# Interface swaps in an antibody Fv against a bacterial CPCC domain protein

Target, a bacterial cysteine-rich CPCC domain-containing protein: MMKKGEYLCPCCMNYSLSTEREYEVCSICGWEDDPVQFDDPDFYGGANQMSLNDARKCFEKYTNINCKKIKA

Starting Fv: VH: EVQLVESGGGLVQPGRSLRLSCTASGFTFSDYPMSWVRQAPGKGLEWVAEIRNLILNYHTEYAESVKGRFTISRDDSKSIVYLQMNSLRTEDTALYYCTRVSQLRAKRGKKKSLAMDVWGKGTTVTVSS VL: DIQMTQSPSSVSASVGDRVTITCRASQSIYYVLNWYQQKPGKAPKLLIYAASSLQSGVPSRFSGSGSGTDFTLTISSLQPEDFASYFCQQAYKNPWTFGGGTKVEME

Predicted structure:
């Protein structure tokens, strides 16, 4: 049984959030939806270890926000 | 007991170089960004440089006043952060503090932000003829 | 760069006084503002982070408020150990910048 949120995670673009701008953690990529990082994608100093734009780049390249390949 | 201890300060002539070291203990050094903040005699605080941790590829940033002359680096295996200061000028005369940058959570609510929550005692750099 | 304008530059006060220090940013920094205390001959000490959160071990007579561009540090009843310099600092964008400081001194 699957629950879908009404809102996109701004990092991975899946409908995984039930709220927006409320520090909800995306169940798919692990991004915490910090409202300052949502409003300013280059802000480093929020709830996540990197900016939203950095996390997007990491997810695009590695399909994770740890910014590294998953080793076998 | 979290501790930062700076060393390497001294008296130097303009145009010369110094290397500052900051030795960290009591915490997992590799998890934290580190920075240098300086304070000229009788003056306020000036942020100088930062170096981020591995997840951000050790990204560095510099104040415009030191860019091109100063280099921040770190050795996570030794828990040391460095500041290489080249082409020193008299206006670089200051007490140099090493700082740990921490992500802190607000006690109420969910806000998180960065702050320099640990400071060393500083090391004095004097640039004079 | 984000300029931080801190006022007053100094204040003369007595033990028991309420002291208010203000800090204004040249652009919005949301809540991403810290306050530091520096006693003579000592390193700065973090007092308040995220505009209003007290660092561990900081007495409850210290409080911070504000968001956006205007911020305030308040000492509700000044104690002898509170005579010091106070600095605001934005941590929103590099380069991180400090206010010019406020020296709180005995009247």
């Amino acid at each position: 049984m699957m629950k879908k949120g009404e809102y996109l995670c701004p990092c991975c673009m899946n409908y995984s959030l039930s709220t927006e701008r409320e520090y909800e953690v995306c169940s798919i990529c692990g991004w915490e939806d910090d409202p300052v990082q949502f409003d300013d994608p280059d802000f480093y100093g929020g709830a996540n270890q990197m900016s939203l734009n950095d996390a997007r780049k990491c997810f695009e390249k590695y399909t994770n926000i740890n910014c590294k390949k998953i080793k076998a | 007991e979290v501790q930062l201890v700076e060393s390497g300060g001294g008296l130097v002539q303009p145009g010369r170089s110094l290397r500052l070291s900051c030795t960290a203990s009591g915490f997992t050094f590799s998890d934290y960004p580190m920075s240098w903040v300086r304070q000229a005699p009788g003056k306020g605080l000036e942020w100088v440089a930062e170096i981020r941790n591995l997840i951000l590829n050790y990204h560095t940033e510099y104040a415009e006043s030191v860019k091109g002359r100063f280099t921040i680096s770190r050795d996570d295996s030794k828990s040391i952060v460095y500041l290489q200061m080249n082409s020193l000028r008299t206006e670089d005369t200051a007490l140099y503090y090493c700082t740990r940058v921490s992500q802190l959570r607000a006690k109420r609510g969910k806000k998180k932000s960065l702050a320099m929550d640990v400071w060393g005692k500083g090391t004095t750099v004097t640039v004079s003829s | 760069d984000i300029q931080m304008t801190q006022s007053p530059s100094s204040v003369s006060a007595s033990v028991g006084d309420r002291v208010t220090i203000t800090c204004r940013a040249s652009q919005s920094i949301y809540y991403v503002l810290n306050w530091y205390q520096q006693k003579p001959g000592k390193a700065p000490k973090l007092l308040i982070y995220a505009a209003s959160s007290l660092q561990s071990g900081v007495p409850s007579r210290f409080s911070g408020s504000g968001s956006g561009t205007d911020f305030t540090l308040t000492i509700s009843s000044l104690q002898p150990e509170d005579f010091a310099s106070y600095f605001c600092q934005q941590a929103y964008k590099n380069p991180w910048t400090f206010g010019g400081g406020t020296k709180v001194e005995m009247e």

Heavy- and light-chain residues carry the prefixes H: and L:, target residues carry none, and numbering is sequential along each chain. All structures and outcomes were computational predictions, untested by experiment.

The starting Fv covered a target loop running from F43 to M50, along with nearby Y23, E32, V36 and D40. CDR-H2 faced Y44 and M50, CDR-H3 followed G45 to N48, and the light chain met V36, D40 and F43. Each mutant was compared with its parent, the best design at that point.

## The Y23 contact

The first mutant combined H:K110Y and H:K111W in CDR-H3 with L:K93Y in CDR-L3, and the upshot was a large deterioration in predicted binding. In the parent, H:K110 had rested against Y23, while H:K111 grazed Y23 and L:K93 grazed D40. With these flexible, charged lysines replaced by aromatics, the Fv could not be placed reliably, leaving no new contacts to interpret.

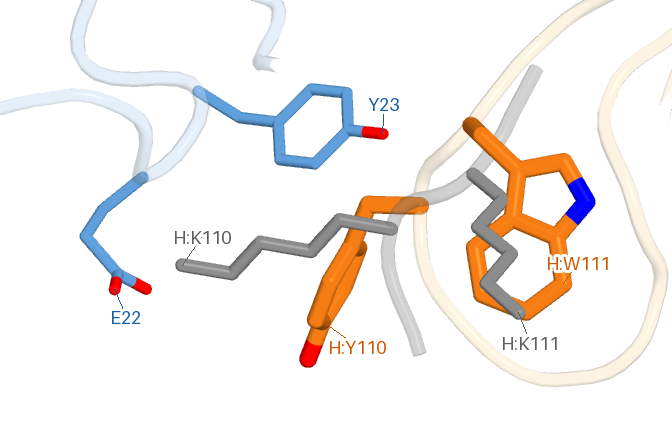
H:K110Y and H:K111W beside E22 and Y23, with old side chains in gray, new ones in orange and target residues in blue. Each close-up shows one of several predicted models, with close polar atoms joined by dashes; the discussion ignores those that don't recur across predictions.

On its own, H:K110W lowered predicted binding. An indole could in principle stack on Y23, where the lysine had lain, but no dependable complex emerged. The position may need lysine's slender shape or its charge, given the acidic E22 nearby.

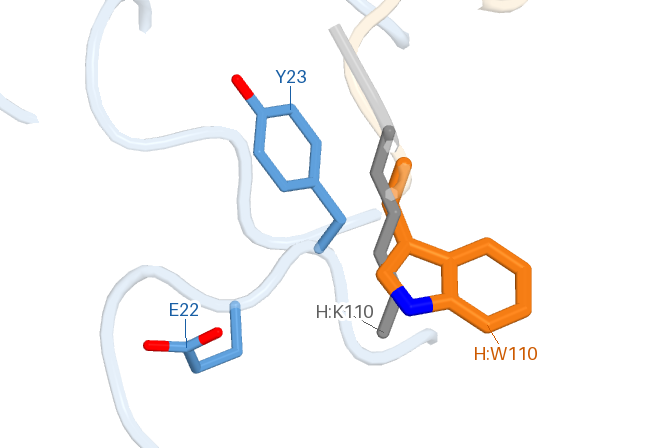
H:K110W with target residues E22 and Y23.

## The heavy chain along Y44 to M50

What H:I55Q, H:Q103W and H:L114M did together was leave predicted binding about as it was. In CDR-H2, H:Q55 gave up isoleucine's contact with M50 and only brushed Q49 and N66. In CDR-H3, H:Q103 had hydrogen-bonded to the backbone of G46, A47 and N48; tryptophan bonded to G45 and G46 and lay along G45 to Q49. H:M114 kept G45 and added Y44, and the E32 salt bridge passed from H:K112 to H:R105. Gains and losses may have cancelled, and the parent was retained.

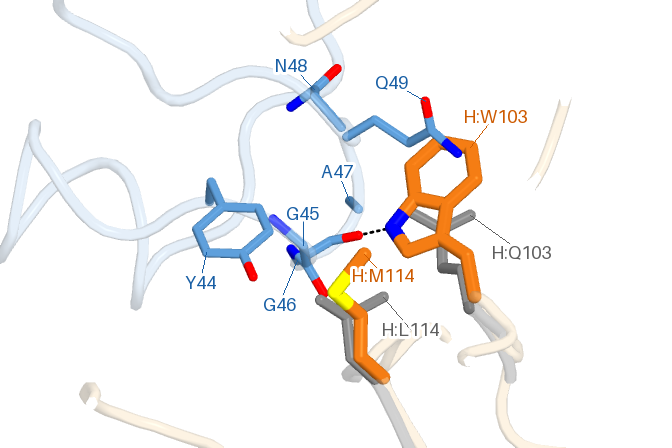
H:Q103W and H:L114M along target residues Y44 to Q49.

For the binder carrying H:R52Y, modelled association was disfavored relative to the parent. This CDR-H2 arginine had lain against Y44, which the tyrosine scarcely reached. A guanidinium group on a long, flexible arm can settle over an aromatic ring, and the stiffer tyrosine probably could not match that fit.

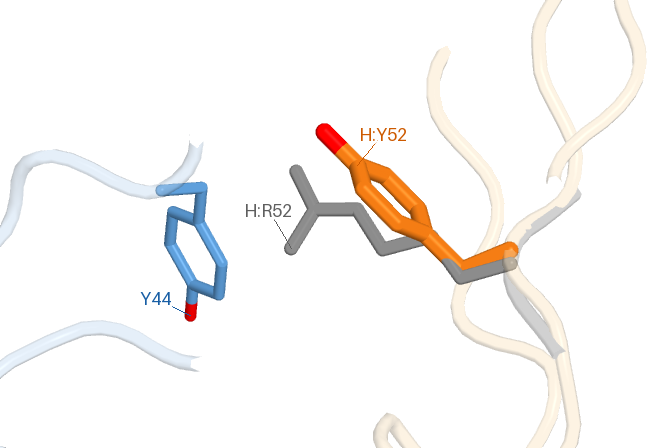
H:R52Y next to target residue Y44.

## Around D40 and F43

For H:K112R with L:V32Y and L:Y92F, the finding was that predicted binding held roughly steady, and the parent stayed. Arginine preserved the lysine's salt bridge to E32 and its contact with A47. In CDR-L1, the larger L:Y32 reached V36 as well as F43, while L:Y31 lost V36. In CDR-L3, L:F92 touched D40 and F43 but lacked the hydroxyl that had bonded to D40, which now bonded to L:Y30. Neighbors seemed largely to have traded roles.

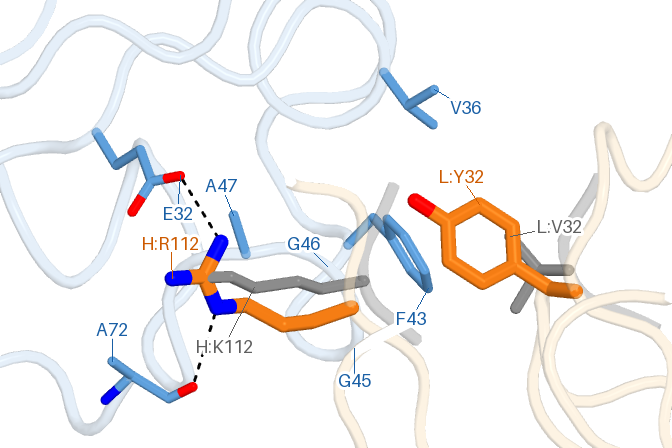
H:K112R and L:V32Y among target residues including E32, V36, F43 and A47.

The single swap L:Y92L raised predicted binding, and this mutant became the parent. Leucine gave up the hydrogen bond to D40 but sat against both D40 and F43. Elsewhere H:P33 met Y44, H:Q103 met G45 and H:K112 met G46, although the H:Q103 bond to A47 and the E32 salt bridge disappeared. The smaller aliphatic side chain may have let the target loop settle more closely against the heavy chain.

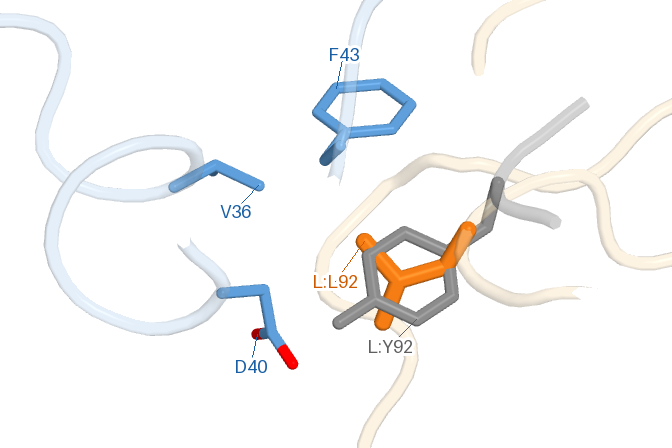
L:Y92L with target residues V36, D40 and F43.

What H:K110R, H:K112H and the reversion L:L92Y did was reduce predicted binding. H:R110 still lay on Y23, and H:H112 on G46 and A47. The tyrosine added V36 to its contacts with D40 and F43, while H:L114 lost F43. Undoing the leucine was a plausible cause, though the CDR-H3 swaps could have contributed.

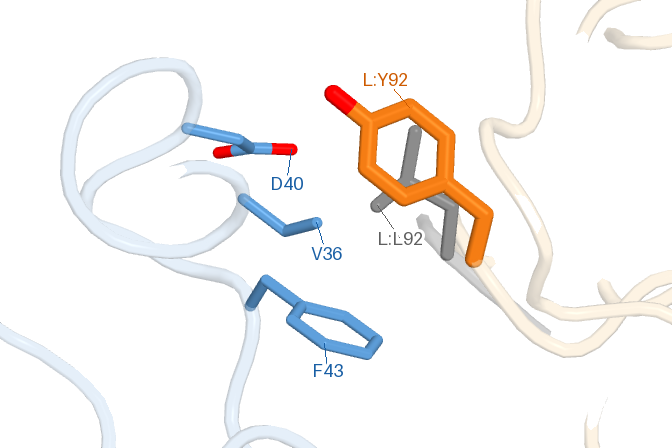
L:L92Y with target residues V36, D40 and F43.

With H:L114K in CDR-H3, computed association was strongly disfavored. Leucine had nestled against F43, Y44 and G45; lysine lost F43 and formed a main-chain hydrogen bond with G45. The heavy-chain packing gained with L:Y92L vanished, while the H:Q103 bond to A47 and the H:K112 bridge to E32 returned. These polar gains apparently could not repay the cost of a charge in an aromatic patch.

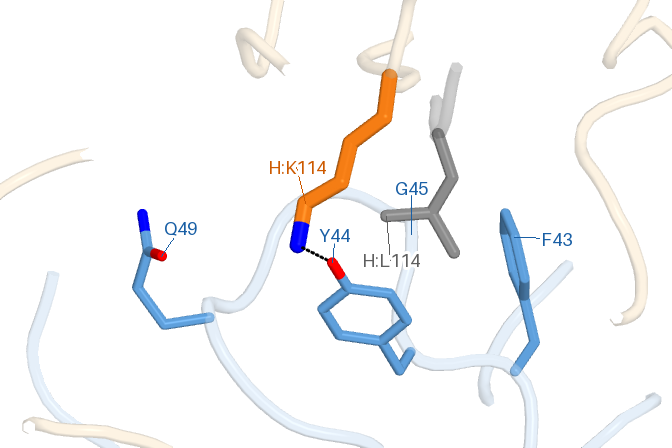
H:L114K near target residues F43, Y44, G45 and Q49.

## The G45 to N48 backbone and its flanks

The outcome for H:Q103R, L:V32I and L:N94P was improved predicted binding, and all were carried forward. Like glutamine, H:R103 rested on G45 and bonded to the G46 backbone, but it bonded to A47 in place of N48. Arginine is a good donor to backbone carbonyls, which glycine-rich loops leave accessible. L:I32 kept F43 with a larger hydrophobic group, and neither L:N94 nor L:P94 made a lasting contact. L:W96 gained Y44, and L:Y30 settled against D40 while losing a hydrogen bond to D39. No single swap could be credited.

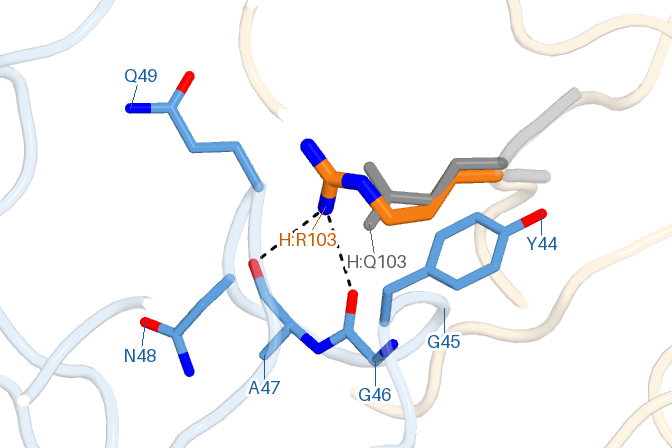
H:Q103R along target residues Y44 to Q49.

Together, H:I55V, L:Y30T and L:Y31R sharply lowered predicted binding. In the parent, H:I55 had leaned on Q49 and M50, both CDR-L1 tyrosines had covered the helical V36, and L:Y30 had bonded to D40. The mutant had no trustworthy placement, so lost hydrophobic cover on both flanks remained only a possible explanation.

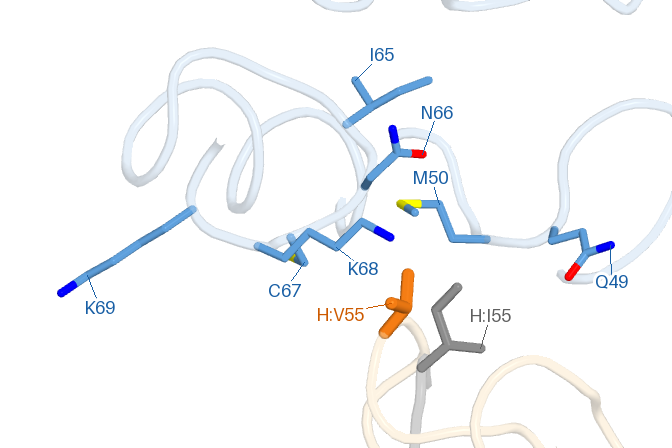
H:I55V near target residues Q49, M50 and I65 to K69.

## Around Y44 and Q49

What H:P33N, H:A106R and H:K111Q did was boost predicted binding, giving a new parent. Their own contacts did not explain this. H:N33 in CDR-H1 only skimmed Y44, against which proline had rested; in CDR-H3, H:R106 had no persistent partner and H:Q111 grazed Y23, like their predecessors. The benefit may have come indirectly through CDR-H2, where H:R52 gained a hydrogen bond to Y44, H:N53 bonded to Q49 and H:L56 closed against Q49. Meanwhile H:L114 lost F43, L:Y31 lost V36 and L:K93 lost a salt bridge to D40.

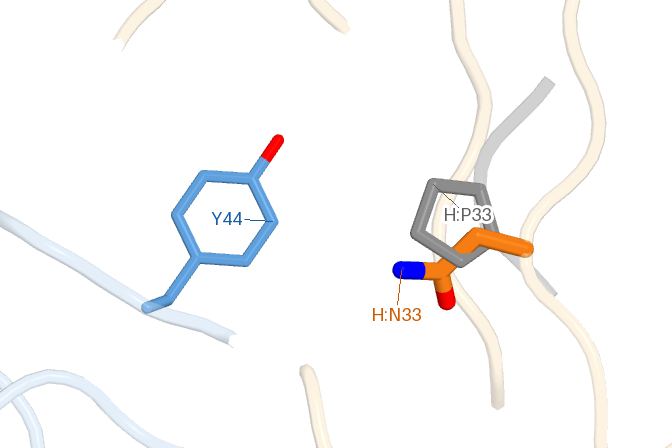
H:P33N beside target residue Y44.

For the mutant carrying H:R106K, L:L92Y and L:P94Q, association was predicted to be less favorable than the parent's. H:K106 remained without a stable contact. L:Y92 kept F43 and bonded to D40, L:Q94 bonded to Y44, which proline had merely brushed, and H:R103 added backbone bonds to Y44 and N48. However, the newly acquired CDR-H2 contacts with Y44 and Q49 were lost, suggesting that the added hydrogen bonds came at the expense of overall fit.

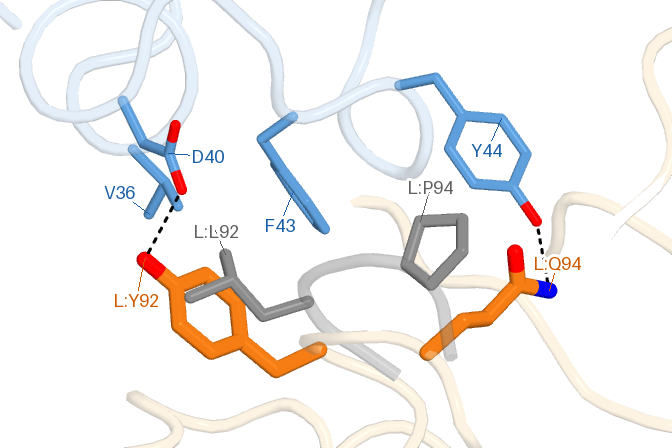
L:L92Y and L:P94Q with target residues V36, D40, F43 and Y44.

## CDR-H3 and its neighbors on the central loop

The result for H:R103L, H:S113T and H:L114K was a severe deterioration in predicted binding. Previously H:R103 had bonded to G46 and A47, H:S113 had skimmed G45, and H:L114 had rested on Y44 and G45. The new complex was too uncertain to read. A leucine side chain cannot donate hydrogen bonds, and H:L114K had already been damaging alone, so either could have contributed.

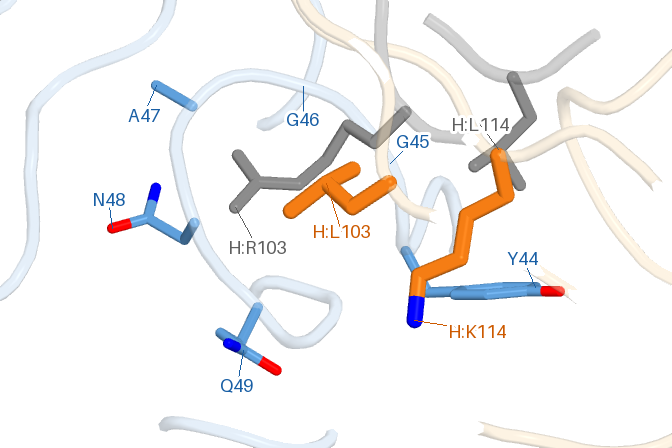
H:R103L and H:L114K along target residues Y44 to Q49.

In combination, H:R52F, H:R103T and L:A91W greatly lowered expected binding. H:F52 stayed against Y44 but could not hydrogen-bond to it. The short H:T103 lost arginine's backbone bonds and hardly reached G46, while L:W91 in CDR-L3 touched F43 as faintly as alanine had. H:E50 also lost its bond to Y44, H:L114 left Y44 and H:K112 left G46, consistent with a general loosening around the loop.

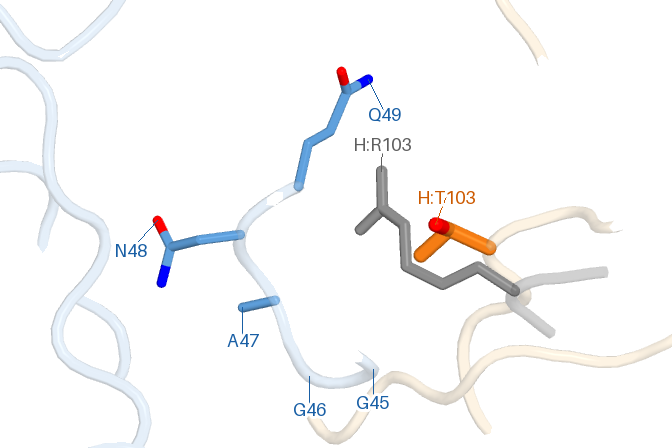
H:R103T with target residues G45 to Q49.

What H:I55F, H:S113W and L:P94I did was cut predicted binding steeply. Phenylalanine extended beyond isoleucine's Q49 contact to M50 and K68, whereas H:W113 and L:I94 lost their predecessors' glancing contacts with G45 and Y44, respectively. H:R103 gained a bond to N48, and H:Q111 met Y23 and G46. Again, though, the H:R52 bond to Y44 and the H:N53 and H:L56 contacts with Q49 disappeared, perhaps because the added bulk unseated CDR-H2.

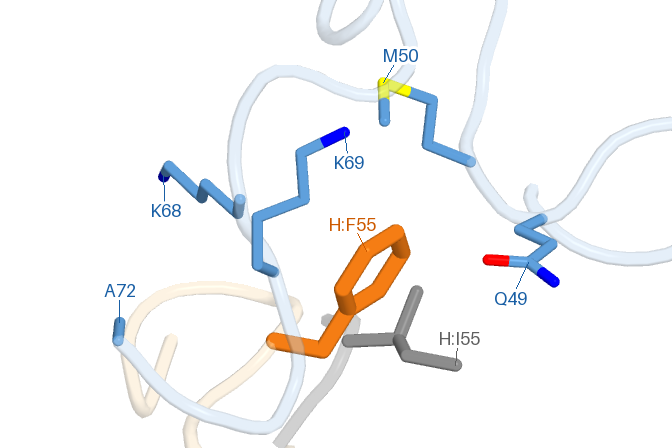
H:I55F near target residues Q49, M50, K68, K69 and A72.

For the binder with the reversions H:R103Q, L:I32V and L:L92Y, modelled association was heavily disfavored. Glutamine retained the backbone bonds to G46 and A47, and valine and tyrosine both retained F43. L:Y92 also bonded to D40 and, through its main chain, to Y44 and G45. The Fv shifted on the target, however: H:E50 lost Y44, Q49 passed from H:N53 and H:I55 to H:N33 and H:L114, and H:K112 regained E32. The altered seating probably mattered more than the local bonds.

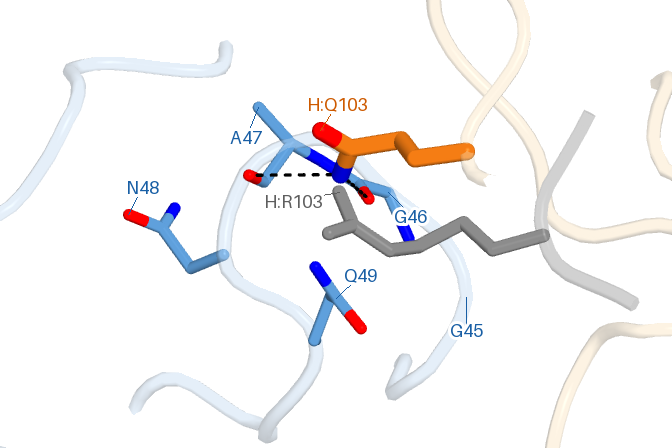
H:R103Q with target residues G45 to Q49.

## The whole interface

The best design carried L:Y92L, then H:Q103R, L:V32I and L:N94P, and then H:P33N, H:A106R and H:K111Q. Its interface was modelled with confidence, and it was predicted to bind far better than the starting Fv.

Final Fv: VH: EVQLVESGGGLVQPGRSLRLSCTASGFTFSDYNMSWVRQAPGKGLEWVAEIRNLILNYHTEYAESVKGRFTISRDDSKSIVYLQMNSLRTEDTALYYCTRVSRLRRKRGKQKSLAMDVWGKGTTVTVSS VL: DIQMTQSPSSVSASVGDRVTITCRASQSIYYILNWYQQKPGKAPKLLIYAASSLQSGVPSRFSGSGSGTDFTLTISSLQPEDFASYFCQQALKPPWTFGGGTKVEME

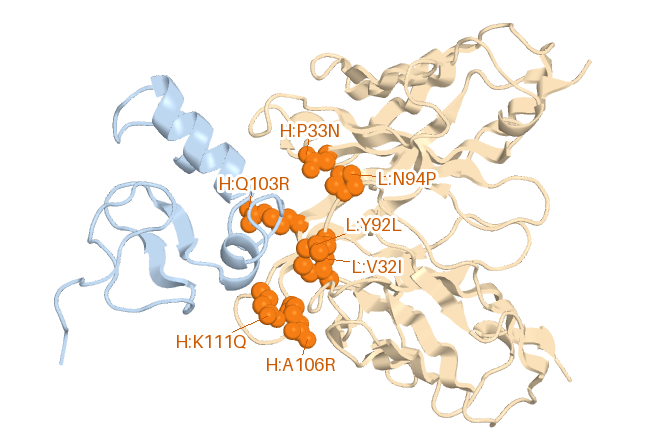
The final complex, with the target in pale blue, the binder in pale orange and side chains that differ from the start as orange spheres.

The predictions favored aliphatic side chains around F43, Y44 and G45. The clearest evidence came from single swaps, in which leucine outperformed tyrosine at L:92 and lysine at H:114; L:I32 fitted the same pattern. They also favored a long hydrogen-bond donor, arginine, at H:103 against the G46 and A47 backbone, although that position was never varied alone. In CDR-H2, the preferred arrangement had H:E50 and H:R52 bonded to Y44, with polar H:N53 and aliphatic H:I55 and H:L56 around Q49. At the margins it kept H:K110 on Y23 and L:Y30 on V36 and D40.

The predictions argued against a positive charge at H:114, the aromatics tried at H:52 and H:110, and a return to tyrosine at L:92. The E32 salt bridge was dispensable, and extra hydrogen bonds did not rescue mutants that had loosened their hold on F43, Y44 or Q49.